# Designing a minibinder against a Paenibacillus polyketide cyclase

The target is a polyketide cyclase from Paenibacillus.

Target sequence: MRQYTFVTEWTFETEIEQVWELLCNAGFSEGWEGLSMRQSAKGMNKDGSGDEYEAVVKTKLPYTLSFTSTVTRKLKPHVLEITVSGELEGRGVCNLSQNGNFTHIRYLWEVDTTKRWMRWLAPVLKPAFVWNHDKVMHDGARTVSRLLGARMVPNL

Starting binder sequence: DDEPSEEEREEAVERLIEHDEIFEEMLKDIASKKSISELSFRTLGMIAVALAKKDSKKSKAVIKVMKKYADLPGGREIIAEAERAN

All structures and changes in binding described here are computed predictions, and none has been checked by measurement.

## Helix 2, helix 3 and the loop between them

Trial 1 makes the substitution S37T in the template, the best binder so far, which at this point is the starting design. S37 lies in a loop and hydrogen-bonds to the backbone of target K60. Predicted affinity is essentially unchanged, and S37 stays. T37 rests against target K58 instead, so one modest contact may simply replace another.

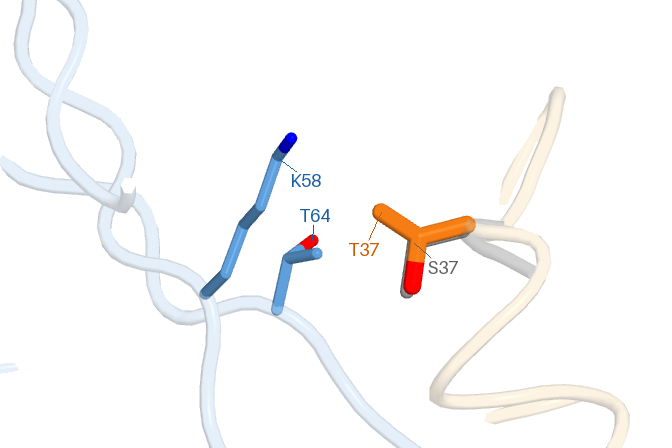
S37T near target K58 and T64, with the old binder overlaid on the new pose, the old side chain in gray, the new in orange and target residues in blue. These views use one predicted model apiece and draw its polar contacts as dashes; some don't hold up in repeat predictions, and the text doesn't count them.

Trial 2 tests D29S in helix 2. D29 forms a salt bridge with target K115 and a hydrogen bond to target W117, but also lies near the like charge of target E87. The variant ranks level with the template and is not kept. It docks differently, with S29 against target P127, so the tie says little about the value of the aspartate's contacts.

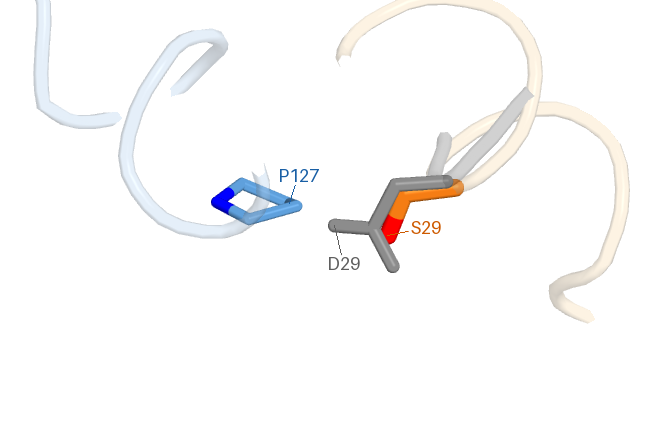
D29S beside target P127, with the old binder overlaid on the new pose.

Trial 3 introduces S40F in helix 3, where the serine sits against target P62. The prediction shows no real difference, so S40 remains. F40 reaches target W117 as well as P62, while binder K33 loses its hydrogen bond to the backbone of target T64. The gain and loss may cancel.

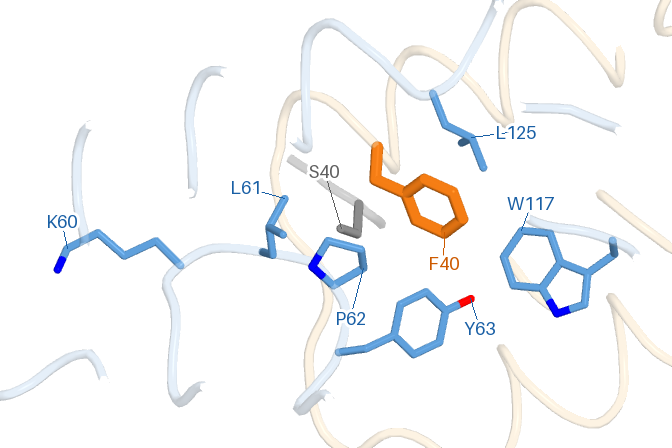
S40F among target K60, L61, P62, Y63, W117 and L125.

Trial 4 applies E21M to a helix 2 glutamate that forms a salt bridge with target R116. This is predicted to impair binding, and E21 is retained. The variant cannot be placed reliably on the target, so its contacts are unknown. Losing the charge pair is a plausible cause.

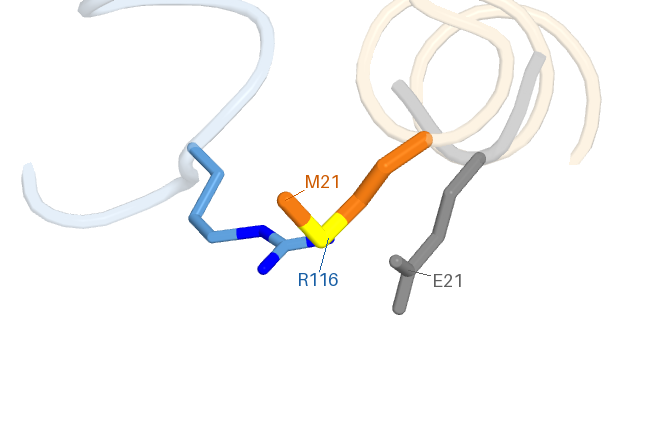
E21M near target R116, with the variant overlaid on the earlier pose.

## The N-terminal loop and the contacts around target W117

Trial 5 tries D2Y in the binder's N-terminal loop, where the aspartate has no stable contact with the target. The substitution is expected to enhance affinity, and the variant becomes the template. Y2 lies against target P127, A128 and W131. An aromatic ring probably suits this nonpolar stretch of helix better than a short, charged side chain that prefers water.

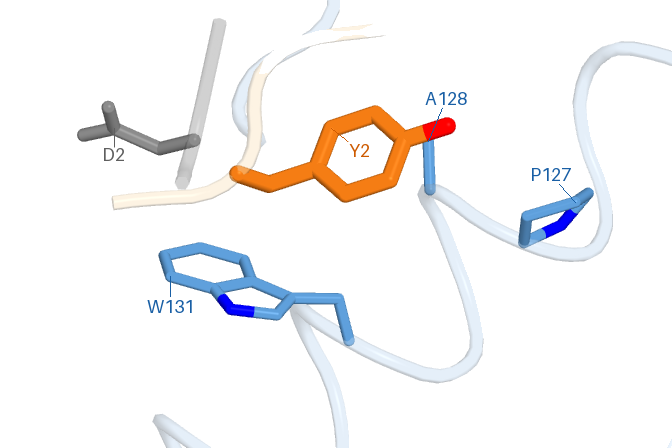
D2Y against target P127, A128 and W131, with the old binder overlaid on the new pose.

Trial 6 makes I30M in helix 2, at an isoleucine that touches target P62 and Y63. The two designs rank about equally, and I30 stays. M30 keeps the P62 contact and trades Y63 for target W117, apparently an even exchange between hydrophobic side chains of similar size.

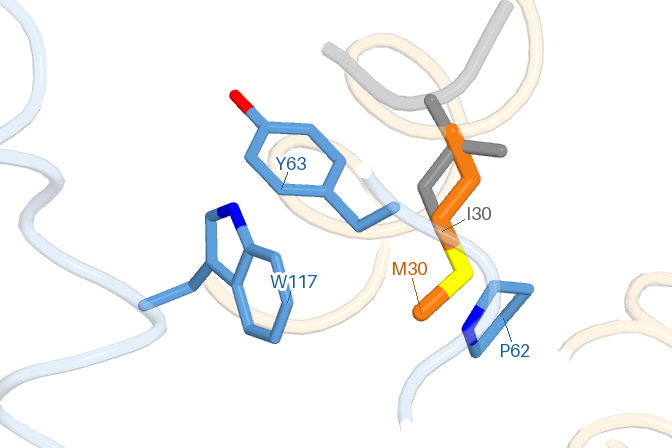
I30M with target P62, Y63 and W117.

Trial 7 combines Y2T, R15K and L39F. In the template, Y2 covers target P127, A128 and W131. R15, in helix 1, hydrogen-bonds to the backbone of target W120 and touches L121 and P123, while L39, in helix 3, meets target K60. The combination comes out behind in the prediction and is dropped.

The binder shifts, leaving T2 on target P127 alone, K15 against W120 without the hydrogen bond, and F39 on P127 and A128. Binder K33 also loses its bonds to target T64 and E87. Removing the tyrosine ring may contribute, but no single substitution can be blamed.

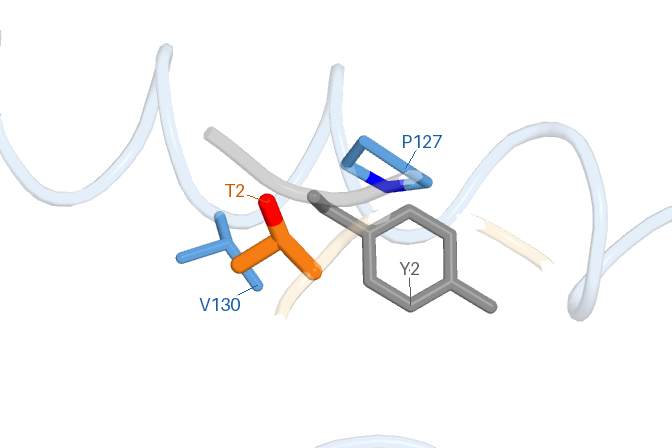
Y2T near target P127 and V130, with the old binder overlaid on the new pose.

Trial 8 tests M26F in helix 2, where the methionine lies against target W117. Predicted affinity holds steady, and the template keeps M26. F26 contacts the same tryptophan, suggesting that either nonpolar side chain can cover it. New contacts elsewhere, including binder E18 with target W120, bring no evident benefit.

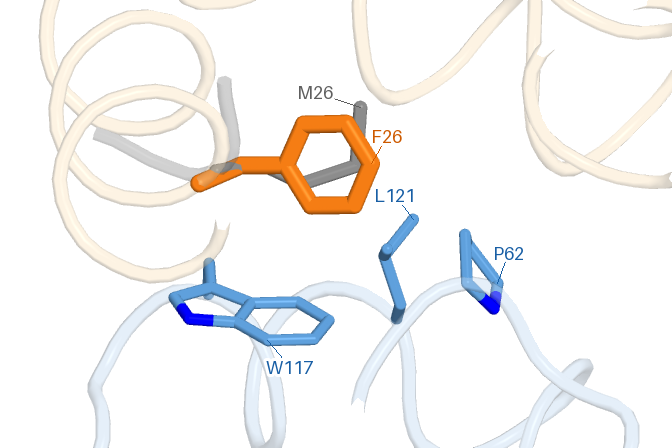
M26F with target P62, W117 and L121.

Trial 9 joins M26F with H19N and L39S. H19, in the loop after helix 1, touches target W120, while M26 and L39 meet target W117 and K60 respectively. The variant is neither ahead nor behind in the prediction and is not adopted. N19 still touches W120, F26 reaches target P62 as well as W117, and S39 only grazes target T59 and K60. The set appears tolerated, though opposing effects could be hidden within it.

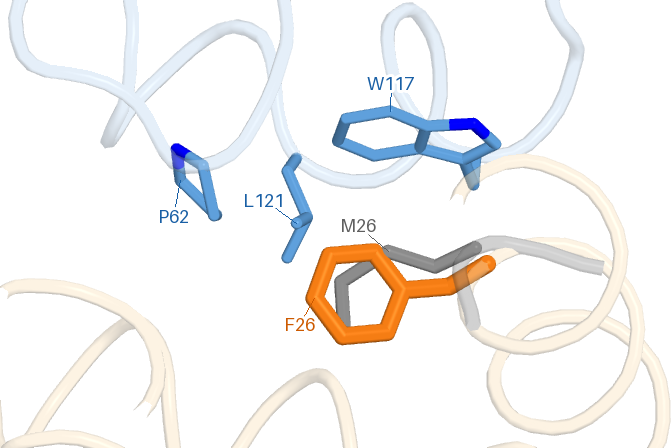
M26F in the combined variant, with target P62, W117 and L121.

## The N-terminal loop and helix 1

Trial 10 places P4F in the N-terminal loop, at a proline with no lasting target contact. The variant ranks higher and takes over as the template. F4 settles against target L61, V124 and A128, and binder A12 and R15 gain contacts with target V124 and W120 respectively. Burying these nonpolar surfaces probably outweighs the contacts that binder T43 loses with target K60 and P62.

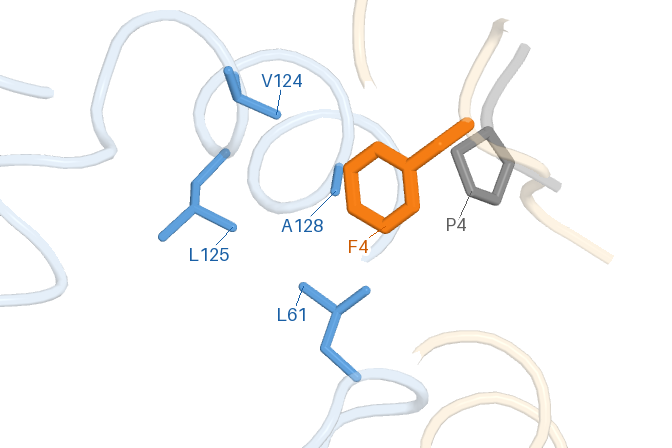
P4F among target L61, V124, L125 and A128.

Trial 11 makes R15Y in helix 1. R15 hydrogen-bonds with target W120 through both its own backbone and its side chain, and leans on W120, L121 and P123. Predicted affinity is lower, so the arginine stays. Y15 still touches W120 and L121, but the hydrogen bonds and the P123 contact disappear. Arginine's long, flexible chain and hydrogen-bonding tip seem to provide a fit that the ring cannot reproduce.

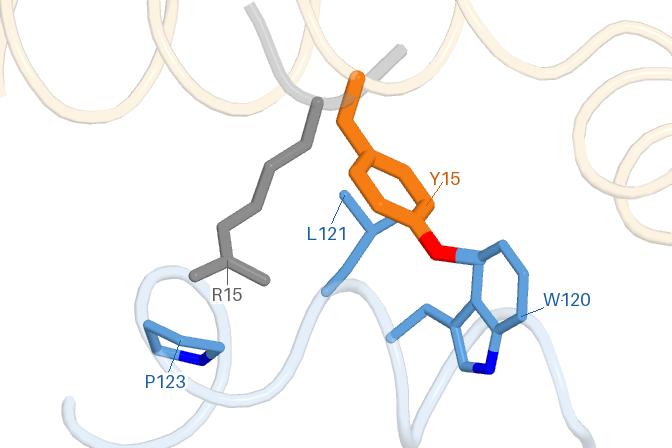
R15Y with target W120, L121 and P123.

Trial 12 tries D1V at the binder's first residue, which only brushes target W131. No appreciable change in binding is predicted, and D1 remains. V1 has just as slight a hold on the tryptophan, perhaps because a chain end is too mobile to bury it.

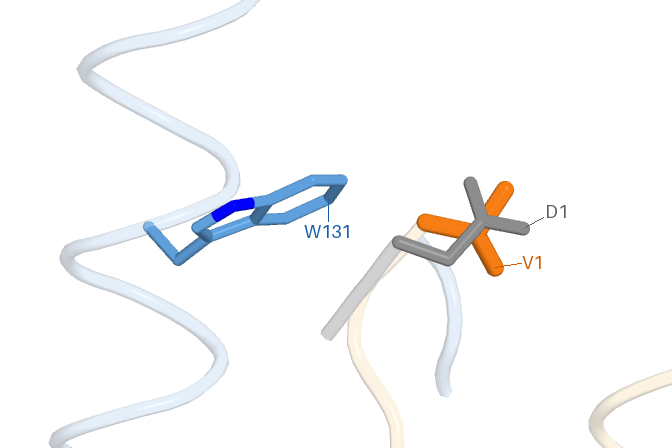
D1V beside target W131.

Trial 13 introduces A12D in helix 1, where the alanine faces target V124. This is expected to reduce affinity sharply, and it is discarded. D12 still meets V124, but binder F4 loses that contact and R15 loses part of its grip on target W120. The likely cost is forcing a carboxylate against a nonpolar surface, which a new salt bridge between binder E3 and target K60 does not repay.

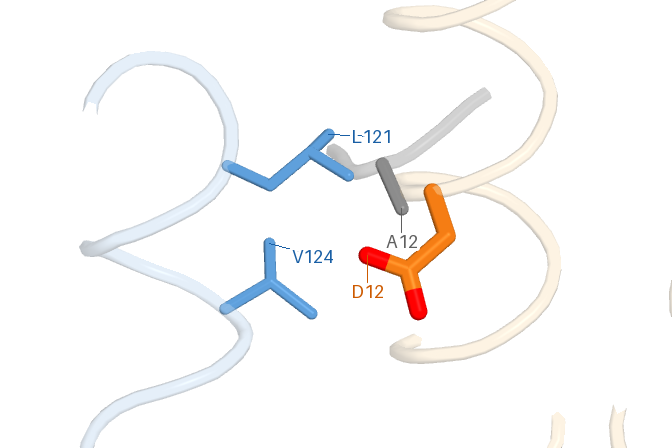
A12D with target L121 and V124.

Trial 14 brings together D1S, A12I and H19N. Beforehand, D1 skims target W131, A12 touches target V124 and H19 touches target W120. The set is predicted to improve binding, and all three substitutions enter the template.

S1 now sits against W131, while I12 and N19 keep their predecessors' partners. Binder F4 moves from target L61 and V124 to L125, E8 gains a contact with V124, and the backbone of Y2 hydrogen-bonds to target K60. A larger hydrophobic residue at position 12 would fit the poor showing of aspartate there, but this trial does not isolate its contribution.

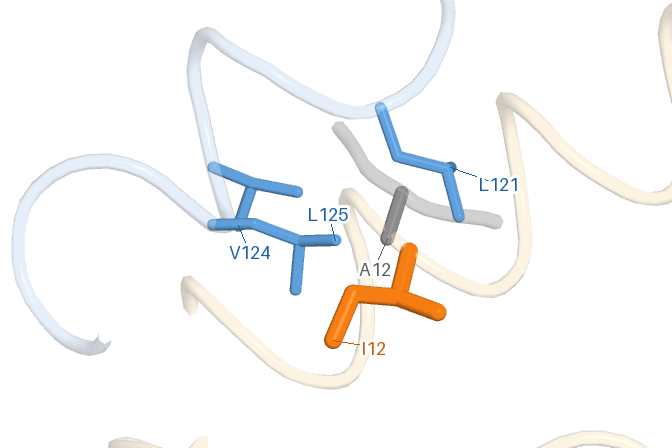
A12I with target L121, V124 and L125.

## Contacts along the target helices from R116 to W131

Trial 15 tests M26E at the helix 2 methionine that covers target W117. The variant ranks far lower, and M26 is kept. E26 remains against the tryptophan, while binder D29 ends up near the like charge of target E87 and R15 loses some contact with target W120 and P123. Since phenylalanine is tolerated at position 26, the trouble is probably a charge pressed against the aromatic ring.

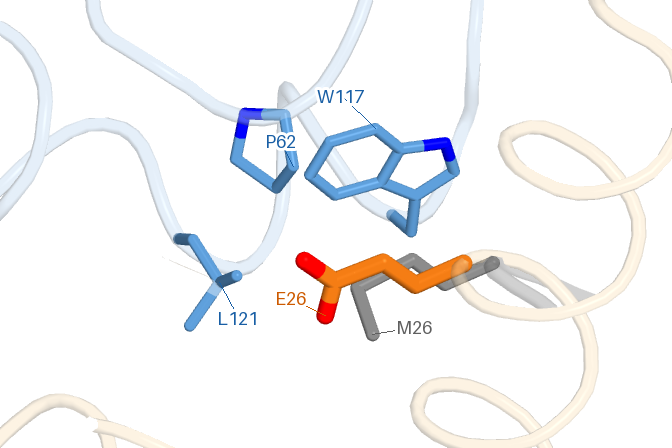
M26E with target P62, W117 and L121.

Trial 16 makes E8I in helix 1, where the glutamate rests against target V124. It comes out behind in the prediction, so E8 stays. I8 hardly reaches V124, and binder Y2 and E18 lose their contacts with target P127 and W120 respectively. The shorter, branched side chain may fit less well despite being more hydrophobic.

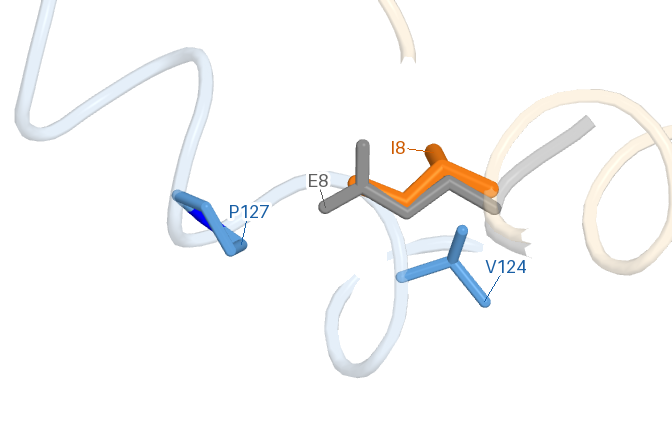
E8I near target V124 and P127.

Trial 17 combines Y2V, E21D and M26W. Y2 contacts target K60, P127, A128 and W131, E21 pairs with target R116, and M26 lies on target W117. Predicted affinity is lower, and the template stands. V2 retains only W131, D21 has no stable target contact, and W26 stays on W117. The lost ring and lost salt bridge both agree with earlier trials, but their effects cannot be separated from each other or from the bulk of W26.

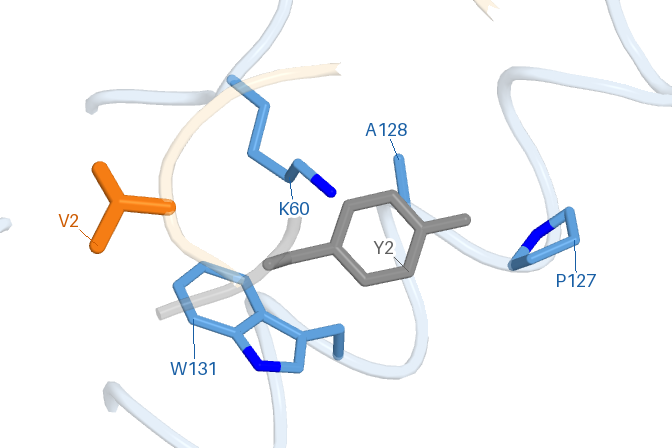
Y2V with target K60, P127, A128 and W131.

## The complete interface

The best design overall comes from trial 14 and carries D1S, D2Y, P4F, A12I and H19N. It ranks far higher than the starting binder, and its interface is predicted with confidence.

Final binder sequence: SYEFSEEEREEIVERLIENDEIFEEMLKDIASKKSISELSFRTLGMIAVALAKKDSKKSKAVIKVMKKYADLPGGREIIAEAERAN

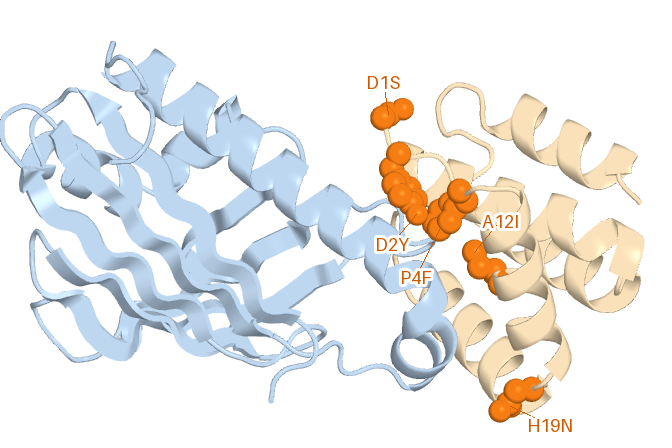
The final complex, with the target in pale blue, the binder in pale orange and side chains that differ from the start as orange spheres.

The predictions favor a binder that covers the target's nonpolar helical surface from W117 to W131. The clearest gains come from aromatic rings at binder positions 2 and 4, which finish against target P127, A128 and W131, and against L125 and A128, respectively. Position 12 suits a nonpolar residue facing target V124, and position 26 accepts methionine or phenylalanine against target W117.

They also favor keeping certain polar residues: binder R15 for hydrogen bonds to target W120, E21 for a salt bridge with target R116, and E8 for its fit against target V124. Binder I30, K33 and helix 3 hold the target's K58 to S66 region, where the single substitutions tried at positions 30, 37 and 40 make little predicted difference.

Above all, the predictions argue against acidic side chains at binder positions 12 and 26. Shrinking Y2 also looks unfavorable, though it is tested only alongside other substitutions, and added hydrophobicity does not help at positions 8, 15 or 21.